# A nanobody against a Marinimicrobia response regulator domain

Our starting design is a nanobody that sits against a helix, a neighbouring strand and a loop of its target, a response regulatory domain-containing protein from Candidatus Marinimicrobia. Every structure and binding effect here is computed, not measured.

Target sequence: MNQTEKTFADYKGTENVLVVEDEEMTRNMVTEILEGLGYTVLNAPNAETAIEISDDFEDDIHLLLSDVIMPLMNGKQLSNQLAMSRPTMKVLFMSGYTDNMLAPYGILEENIHFLQKPFSVKILTQKVRETLDS

Starting nanobody: QVQLVESGGGLVQAGGSLRLSCAASGSNIRLVNMGWYRQAPGKQRELVATITRHGKIKYADSVKGRFTISRDNAKNTVYLQMNSLKPEDTAVYYCRHWVLRNRSLKDYWGQGTQVTVSS

Numbering runs sequentially along each chain, without an antibody scheme. The nanobody's Asn33 (CDR1), Arg53 (CDR2) and Arg96 (CDR3) meet the target's acidic Glu52, Asp56 and Glu58. Also in CDR3, Leu100 and Leu105 lie against the target's helix, while Arg103 reaches its strand. All substitutions are in the nanobody, and each mutant is built on the current lead, initially this design.

## The acidic end of the helix

Arg53 forms salt bridges with the target's Asp56 and Glu58 and hydrogen-bonds to the Asp56 backbone. Trp98 grazes target Glu52, and Ser104 grazes target Asn43 and Ile53. Which binds more tightly, the Arg53His, Trp98Lys, Ser104Tyr mutant or the current lead?

Prediction: The lead, by far. The mutant has no reliable pose. Lost salt bridges could explain this, but three substitutions share the blame.

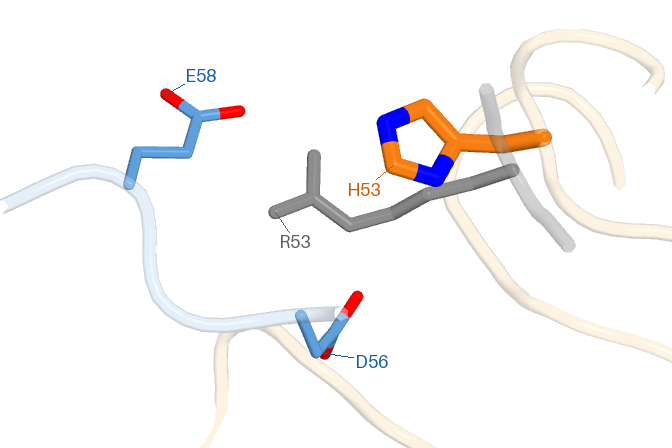
Arg53His overlaid on the lead's pose near target Asp56 and Glu58, with the old side chain gray, the new one orange and target residues blue. Here and below, any dashes link polar atoms that lie close in one sampled model; the text counts only contacts that most of the models share.

Can you tell me what Arg53Tyr alone does to affinity, at that same pair of carboxylates?

Prediction: It lowers it greatly, leaving no convincing pose. Tyrosine can donate a hydrogen bond but lacks the positive charge this site seems to need.

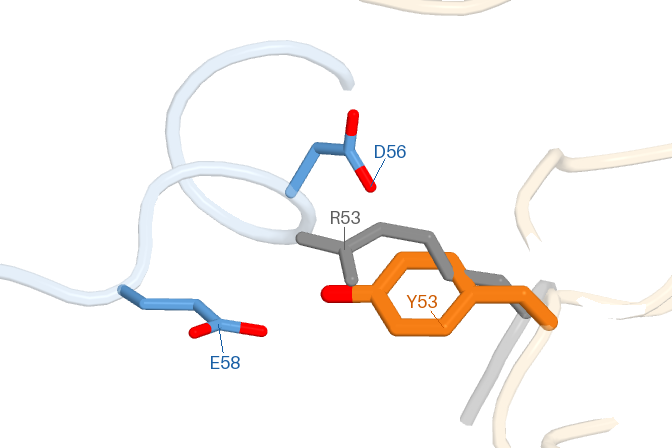
Arg53Tyr overlaid on the lead's pose near target Asp56 and Glu58.

Asn33 hydrogen-bonds to the target's Asp56. What should we expect from Asn33Tyr?

Prediction: Probably much weaker binding. No dependable pose emerges, perhaps because the ring cannot fit where the small amide does.

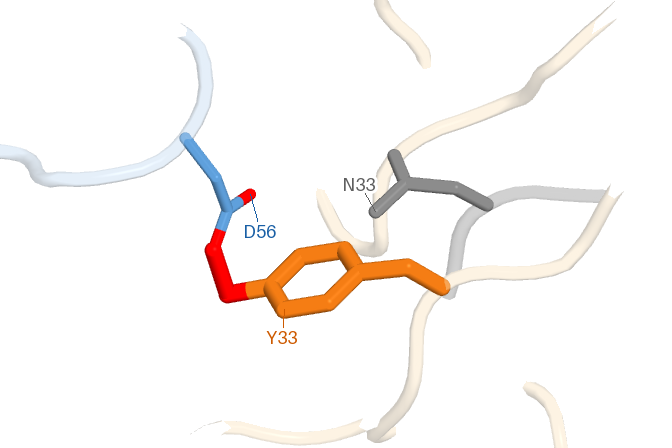
Asn33Tyr beside target Asp56.

## The helix face and its acidic edge

Leu105 rests on the target's Thr49, Glu52 and Ile53. Which holds the target better, the Leu105Ile mutant or the current lead?

Prediction: The mutant, which becomes the current lead. Isoleucine keeps all three partners, and the nanobody's Trp98 now packs against target Glu52. Branching nearer the backbone may let the loop settle more snugly.

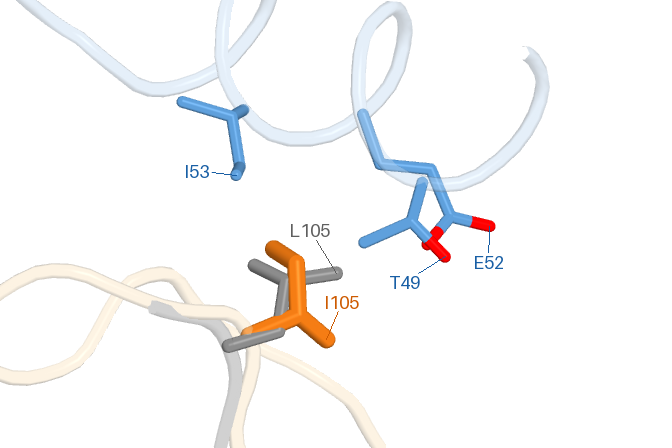
Leu105Ile against target Thr49, Glu52 and Ile53.

Arg53 still bridges the target's Asp56 and Glu58. What does Arg53Pro do to affinity?

Prediction: It falls sharply, and the pose becomes uncertain. Proline offers neither charge nor reach, and may also distort CDR2.

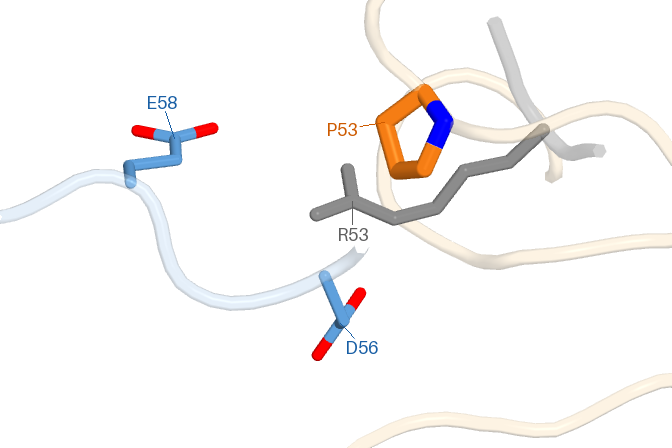
Arg53Pro near target Asp56 and Glu58.

Leu100 nestles against the target's Ile53, Asp56 and Phe57, its backbone hydrogen-bonding to Asp56. What is the expected outcome of Leu100Glu?

Prediction: Probably far poorer binding, with no settled pose. A carboxylate is likely unwelcome between hydrophobic side chains and next to an aspartate.

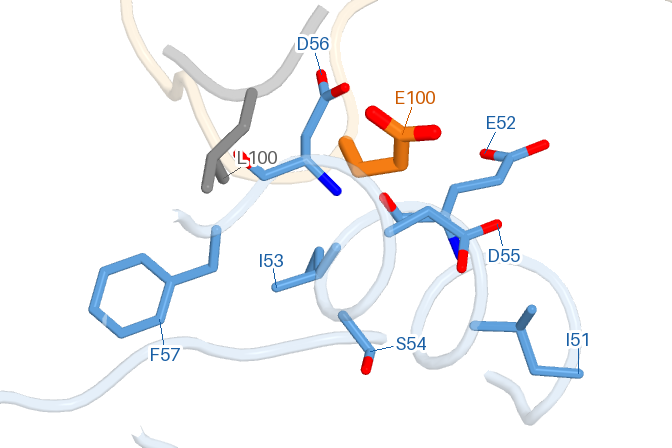
Leu100Glu overlaid on the lead's pose along target Ile51 to Phe57.

Now combine Arg53Gly, Ser104Met and Ile105Pro. These alter the salt bridges to target Asp56 and Glu58, a light touch on Asn43 and Ile53, and the packing on Thr49, Glu52 and Ile53. Does the mutant or the current lead bind better?

Prediction: The lead, by a wide margin. The mutant cannot be placed confidently, plausibly because charge pairing and helix packing are disturbed together.

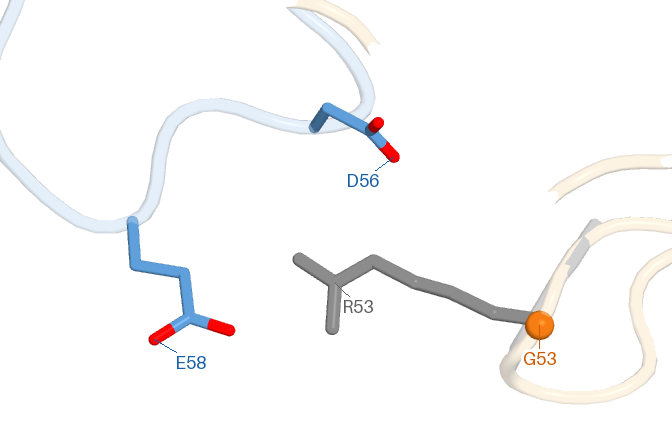
Arg53Gly overlaid on the lead's pose near target Asp56 and Glu58.

Arg96 forms a salt bridge with the target's Glu52, while His54 and Val99 only brush its Glu58 and Asp56, respectively. What do His54Gln, Arg96Pro and Val99Thr together do to affinity?

Prediction: They lower it greatly, and no trustworthy pose remains. Proline is the natural suspect, since it cannot form the bridge, but it is not tested alone.

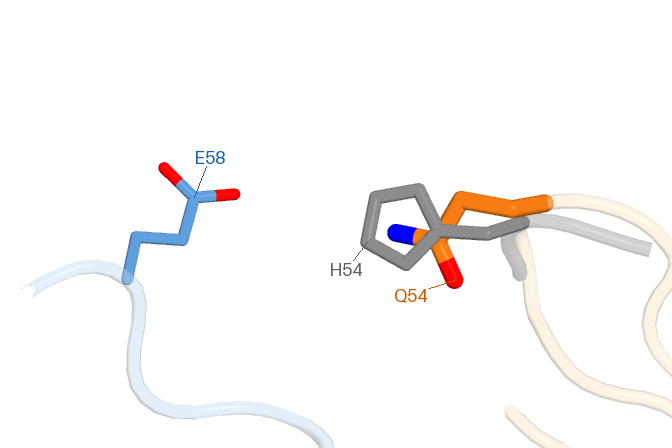
His54Gln overlaid on the lead's pose beside target Glu58.

## CDR3 across the strand and helix

Arg103 has a salt bridge to the target's Glu35 and a backbone-to-backbone hydrogen bond with its Asn43. His54 skims target Glu58, and Ser104 skims target Asn43 and Ile53. What should His54Ile, Arg103Lys and Ser104Asp bring?

Prediction: Probably much weaker binding, without a credible pose. Lysine preserves the charge, and the new aspartate may suit this acidic target poorly, but the effects cannot be separated.

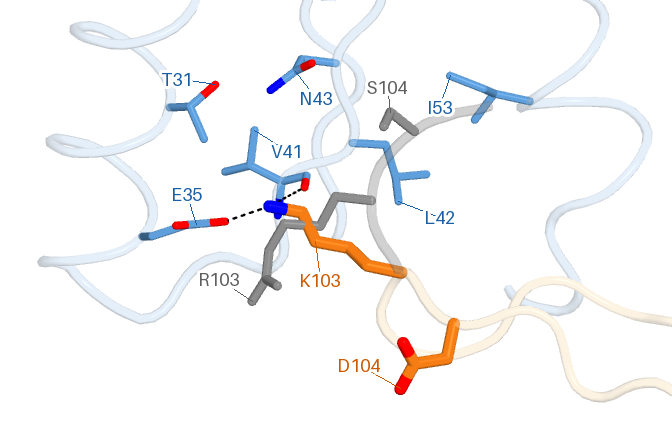
Arg103Lys and Ser104Asp near target Glu35, Val41, Leu42, Asn43 and Ile53.

Ile105 covers the target's Thr49, Glu52 and Ile53. Which binds more tightly, the Ile105Thr mutant or the current lead?

Prediction: The lead, by far. Threonine hardly reaches those residues, and a new hydrogen bond from the nanobody's Ser104 to the target's Asn43 backbone does not compensate. Both side chains are beta-branched, so hydrophobic bulk seems to matter.

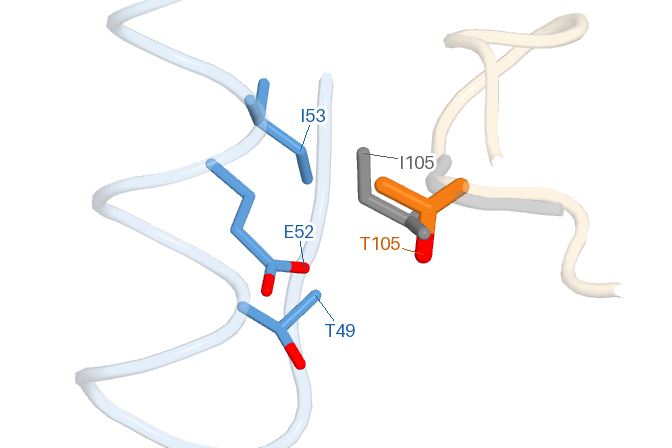
Ile105Thr beside target Thr49, Glu52 and Ile53.

Arg96 pairs with target Glu52, Leu100 lies on target Ile53, Asp56 and Phe57, and Ser104 is marginal at target Asn43 and Ile53. How does affinity respond to Arg96Glu, Leu100Ile and Ser104Leu?

Prediction: It drops steeply, with no reliable pose. Placing one glutamate opposite another probably causes repulsion, though the other substitutions may contribute.

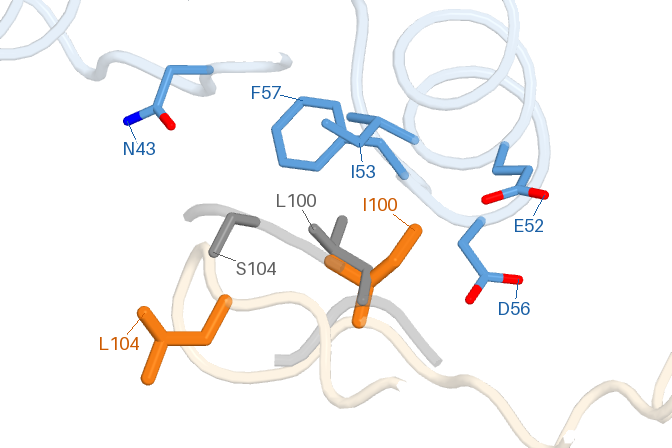
Leu100Ile and Ser104Leu overlaid on the lead's pose near target Asn43, Ile53, Asp56 and Phe57.

Arg96Met, Leu100Ile and Ile105Arg alter that same Glu52 bridge and both aliphatic contacts around the target's Ile53. What outcome do you expect?

Prediction: Probably greatly diminished binding. The pose is unresolved, suggesting that an arginine at 105 is no simple replacement for one at 96, although Leu100Ile confounds the comparison.

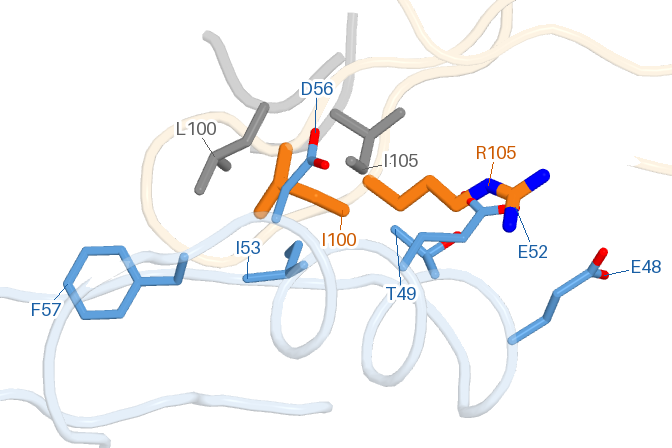
Leu100Ile and Ile105Arg overlaid on the lead's pose near target Thr49, Glu52, Ile53 and Phe57.

Arg103His, Ser104Asn and Ile105Thr rewrite the stretch touching the target's Glu35, Asn43 and helix face. Is the mutant or the current lead the tighter binder?

Prediction: The lead, by a long way. The mutant finds no convincing pose. Ile105Thr is costly alone and may explain much of the loss.

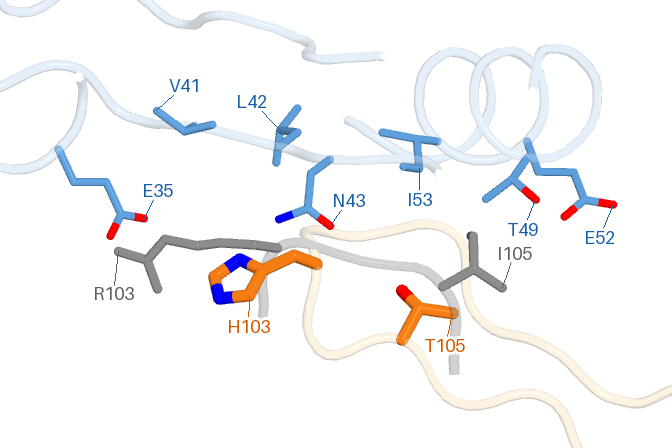
Arg103His and Ile105Thr overlaid on the lead's pose near target Glu35, Asn43, Thr49 and Ile53.

Ser104 makes only glancing contact with the target's Asn43 and Ile53. What does Ser104Leu alone do to affinity?

Prediction: It lowers it. Leucine merely grazes Asn43. The nanobody's Lys58 gains a salt bridge to target Asp55, but Arg103 loses its backbone bond to target Asn43 and Ile105 its packing on target Thr49. The extra bulk probably shifts the loop.

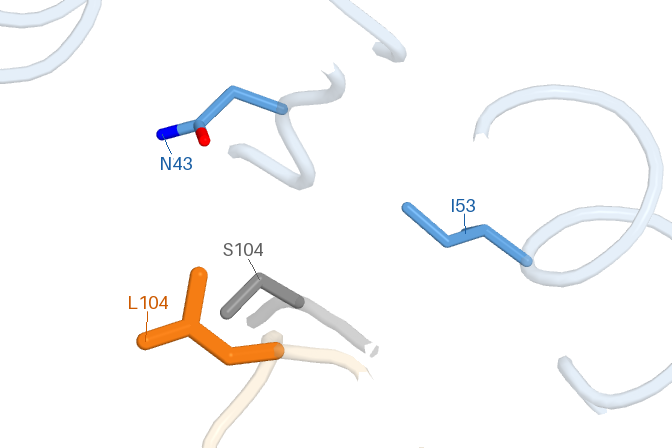
Ser104Leu near target Asn43 and Ile53.

His54 brushes target Glu58, Arg103 bonds to target Glu35 and Asn43, and Lys106 has no lasting contact. What should we expect from His54Lys, Arg103Leu and Lys106Glu?

Prediction: Probably improved binding, and this mutant becomes the current lead. Leu103 gives up both polar bonds and packs on the target's Thr40 and Leu42. Lys54 lightly touches target Asp55 and Glu58, while Glu106 makes no steady contact. Hydrophobic packing on the strand and a positive charge near the acids may both help, but neither is isolated.

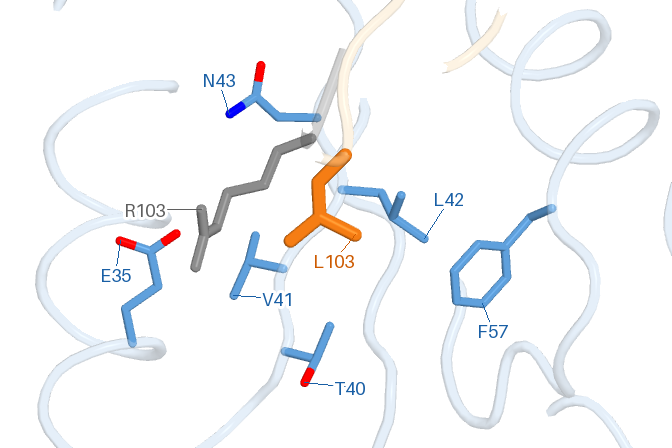
Arg103Leu near target Glu35, Thr40, Leu42 and Asn43.

## The hydrophobic patch and its neighbours

In this lead, Leu100 contacts the target's Leu42, Ile53, Asp56 and Phe57 and keeps its backbone bond to Asp56. Which binds better, the Leu100Tyr mutant or the current lead?

Prediction: The lead, by far. The mutant lacks a dependable pose, perhaps because a long, rigid ring overfills a space suited to leucine.

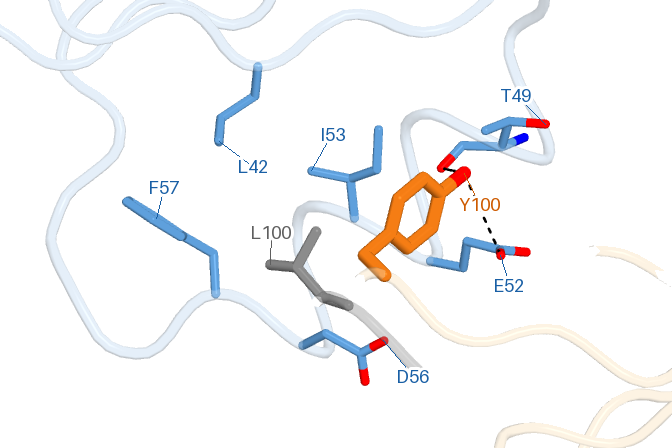
Leu100Tyr among target Leu42, Ile53, Asp56 and Phe57.

Val32 has no steady partner, Arg53 bridges target Asp56 and Glu58, and Val99 skims target Asp56. What do Val32Ala, Arg53Lys and Val99Ala do to affinity?

Prediction: They lower it greatly. The alanines' contacts resemble the valines', but Lys53 only grazes Asp56, losing both salt bridges and the backbone bond. Charge alone seems insufficient without arginine's broad guanidinium group, though the alanines could also matter.

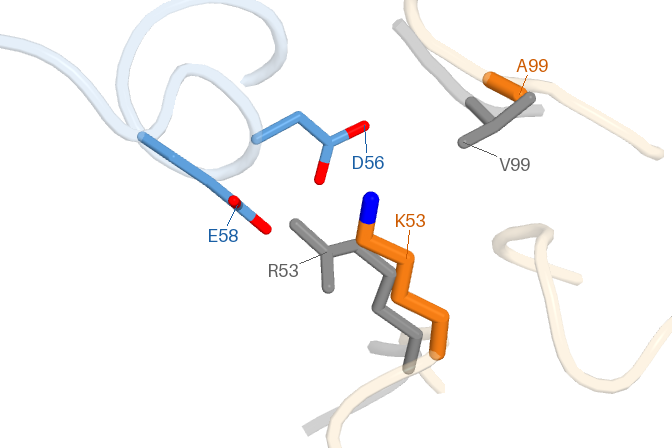
Arg53Lys and Val99Ala near target Asp56 and Glu58.

Trp98 leans on target Glu52, Leu100 on the patch around target Ile53, and Leu103 on target Thr40 and Leu42. What is the expected result of Trp98Phe, Leu100Phe and Leu103Phe?

Prediction: Probably far weaker binding, with no secure pose. Rings in place of the leucines may crowd the interface, but no single substitution can be blamed.

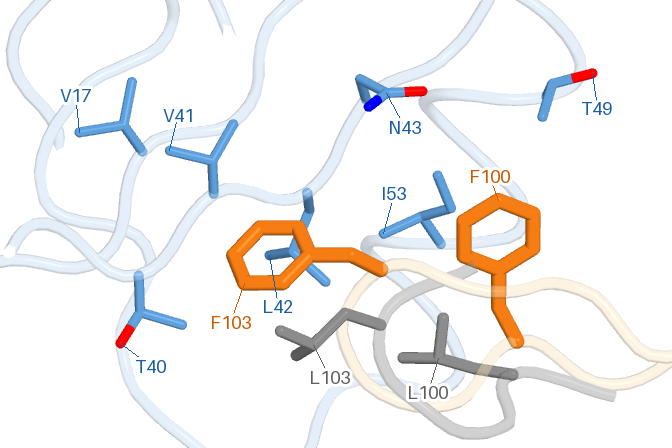
Leu100Phe and Leu103Phe overlaid on the lead's pose near target Thr40, Leu42 and Ile53.

## What this target wants

The best design carries His54Lys, Arg103Leu, Leu105Ile and Lys106Glu. It is predicted to bind far better than the start, with moderate confidence in the modelled interface.

Final nanobody: QVQLVESGGGLVQAGGSLRLSCAASGSNIRLVNMGWYRQAPGKQRELVATITRKGKIKYADSVKGRFTISRDNAKNTVYLQMNSLKPEDTAVYYCRHWVLRNLSIEDYWGQGTQVTVSS

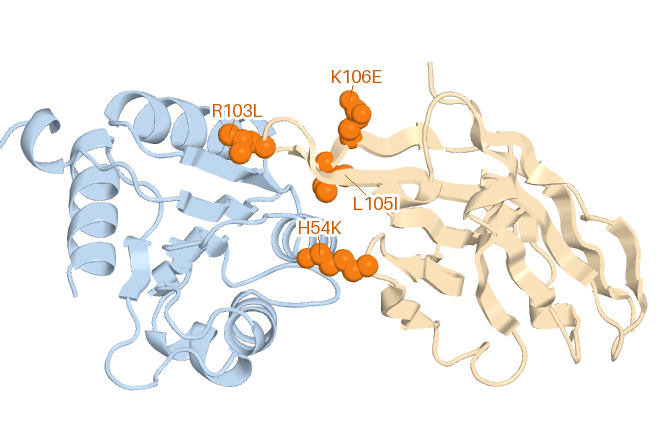
The final complex, with the target pale blue, the nanobody pale orange and side chains that differ from the start as orange spheres.

The predictions favor polar partners for the target's acids: Arg53 for Asp56 and Glu58, Asn33 for Asp56, and Arg96 for Glu52, against which Trp98 also packs. Beside these, they favor medium-sized aliphatic side chains: Leu100 on the target's Leu42, Ile53 and Phe57, Ile105 on its Thr49, Glu52 and Ile53, and, with less direct evidence, Leu103 on its Thr40 and Leu42.

They argue against replacing Arg53, placing an acid or aromatic ring at 100, enlarging Asn33 or Ser104, or making 105 small and polar. Every mutant lacking Arg96 also fares badly, though each carries other substitutions.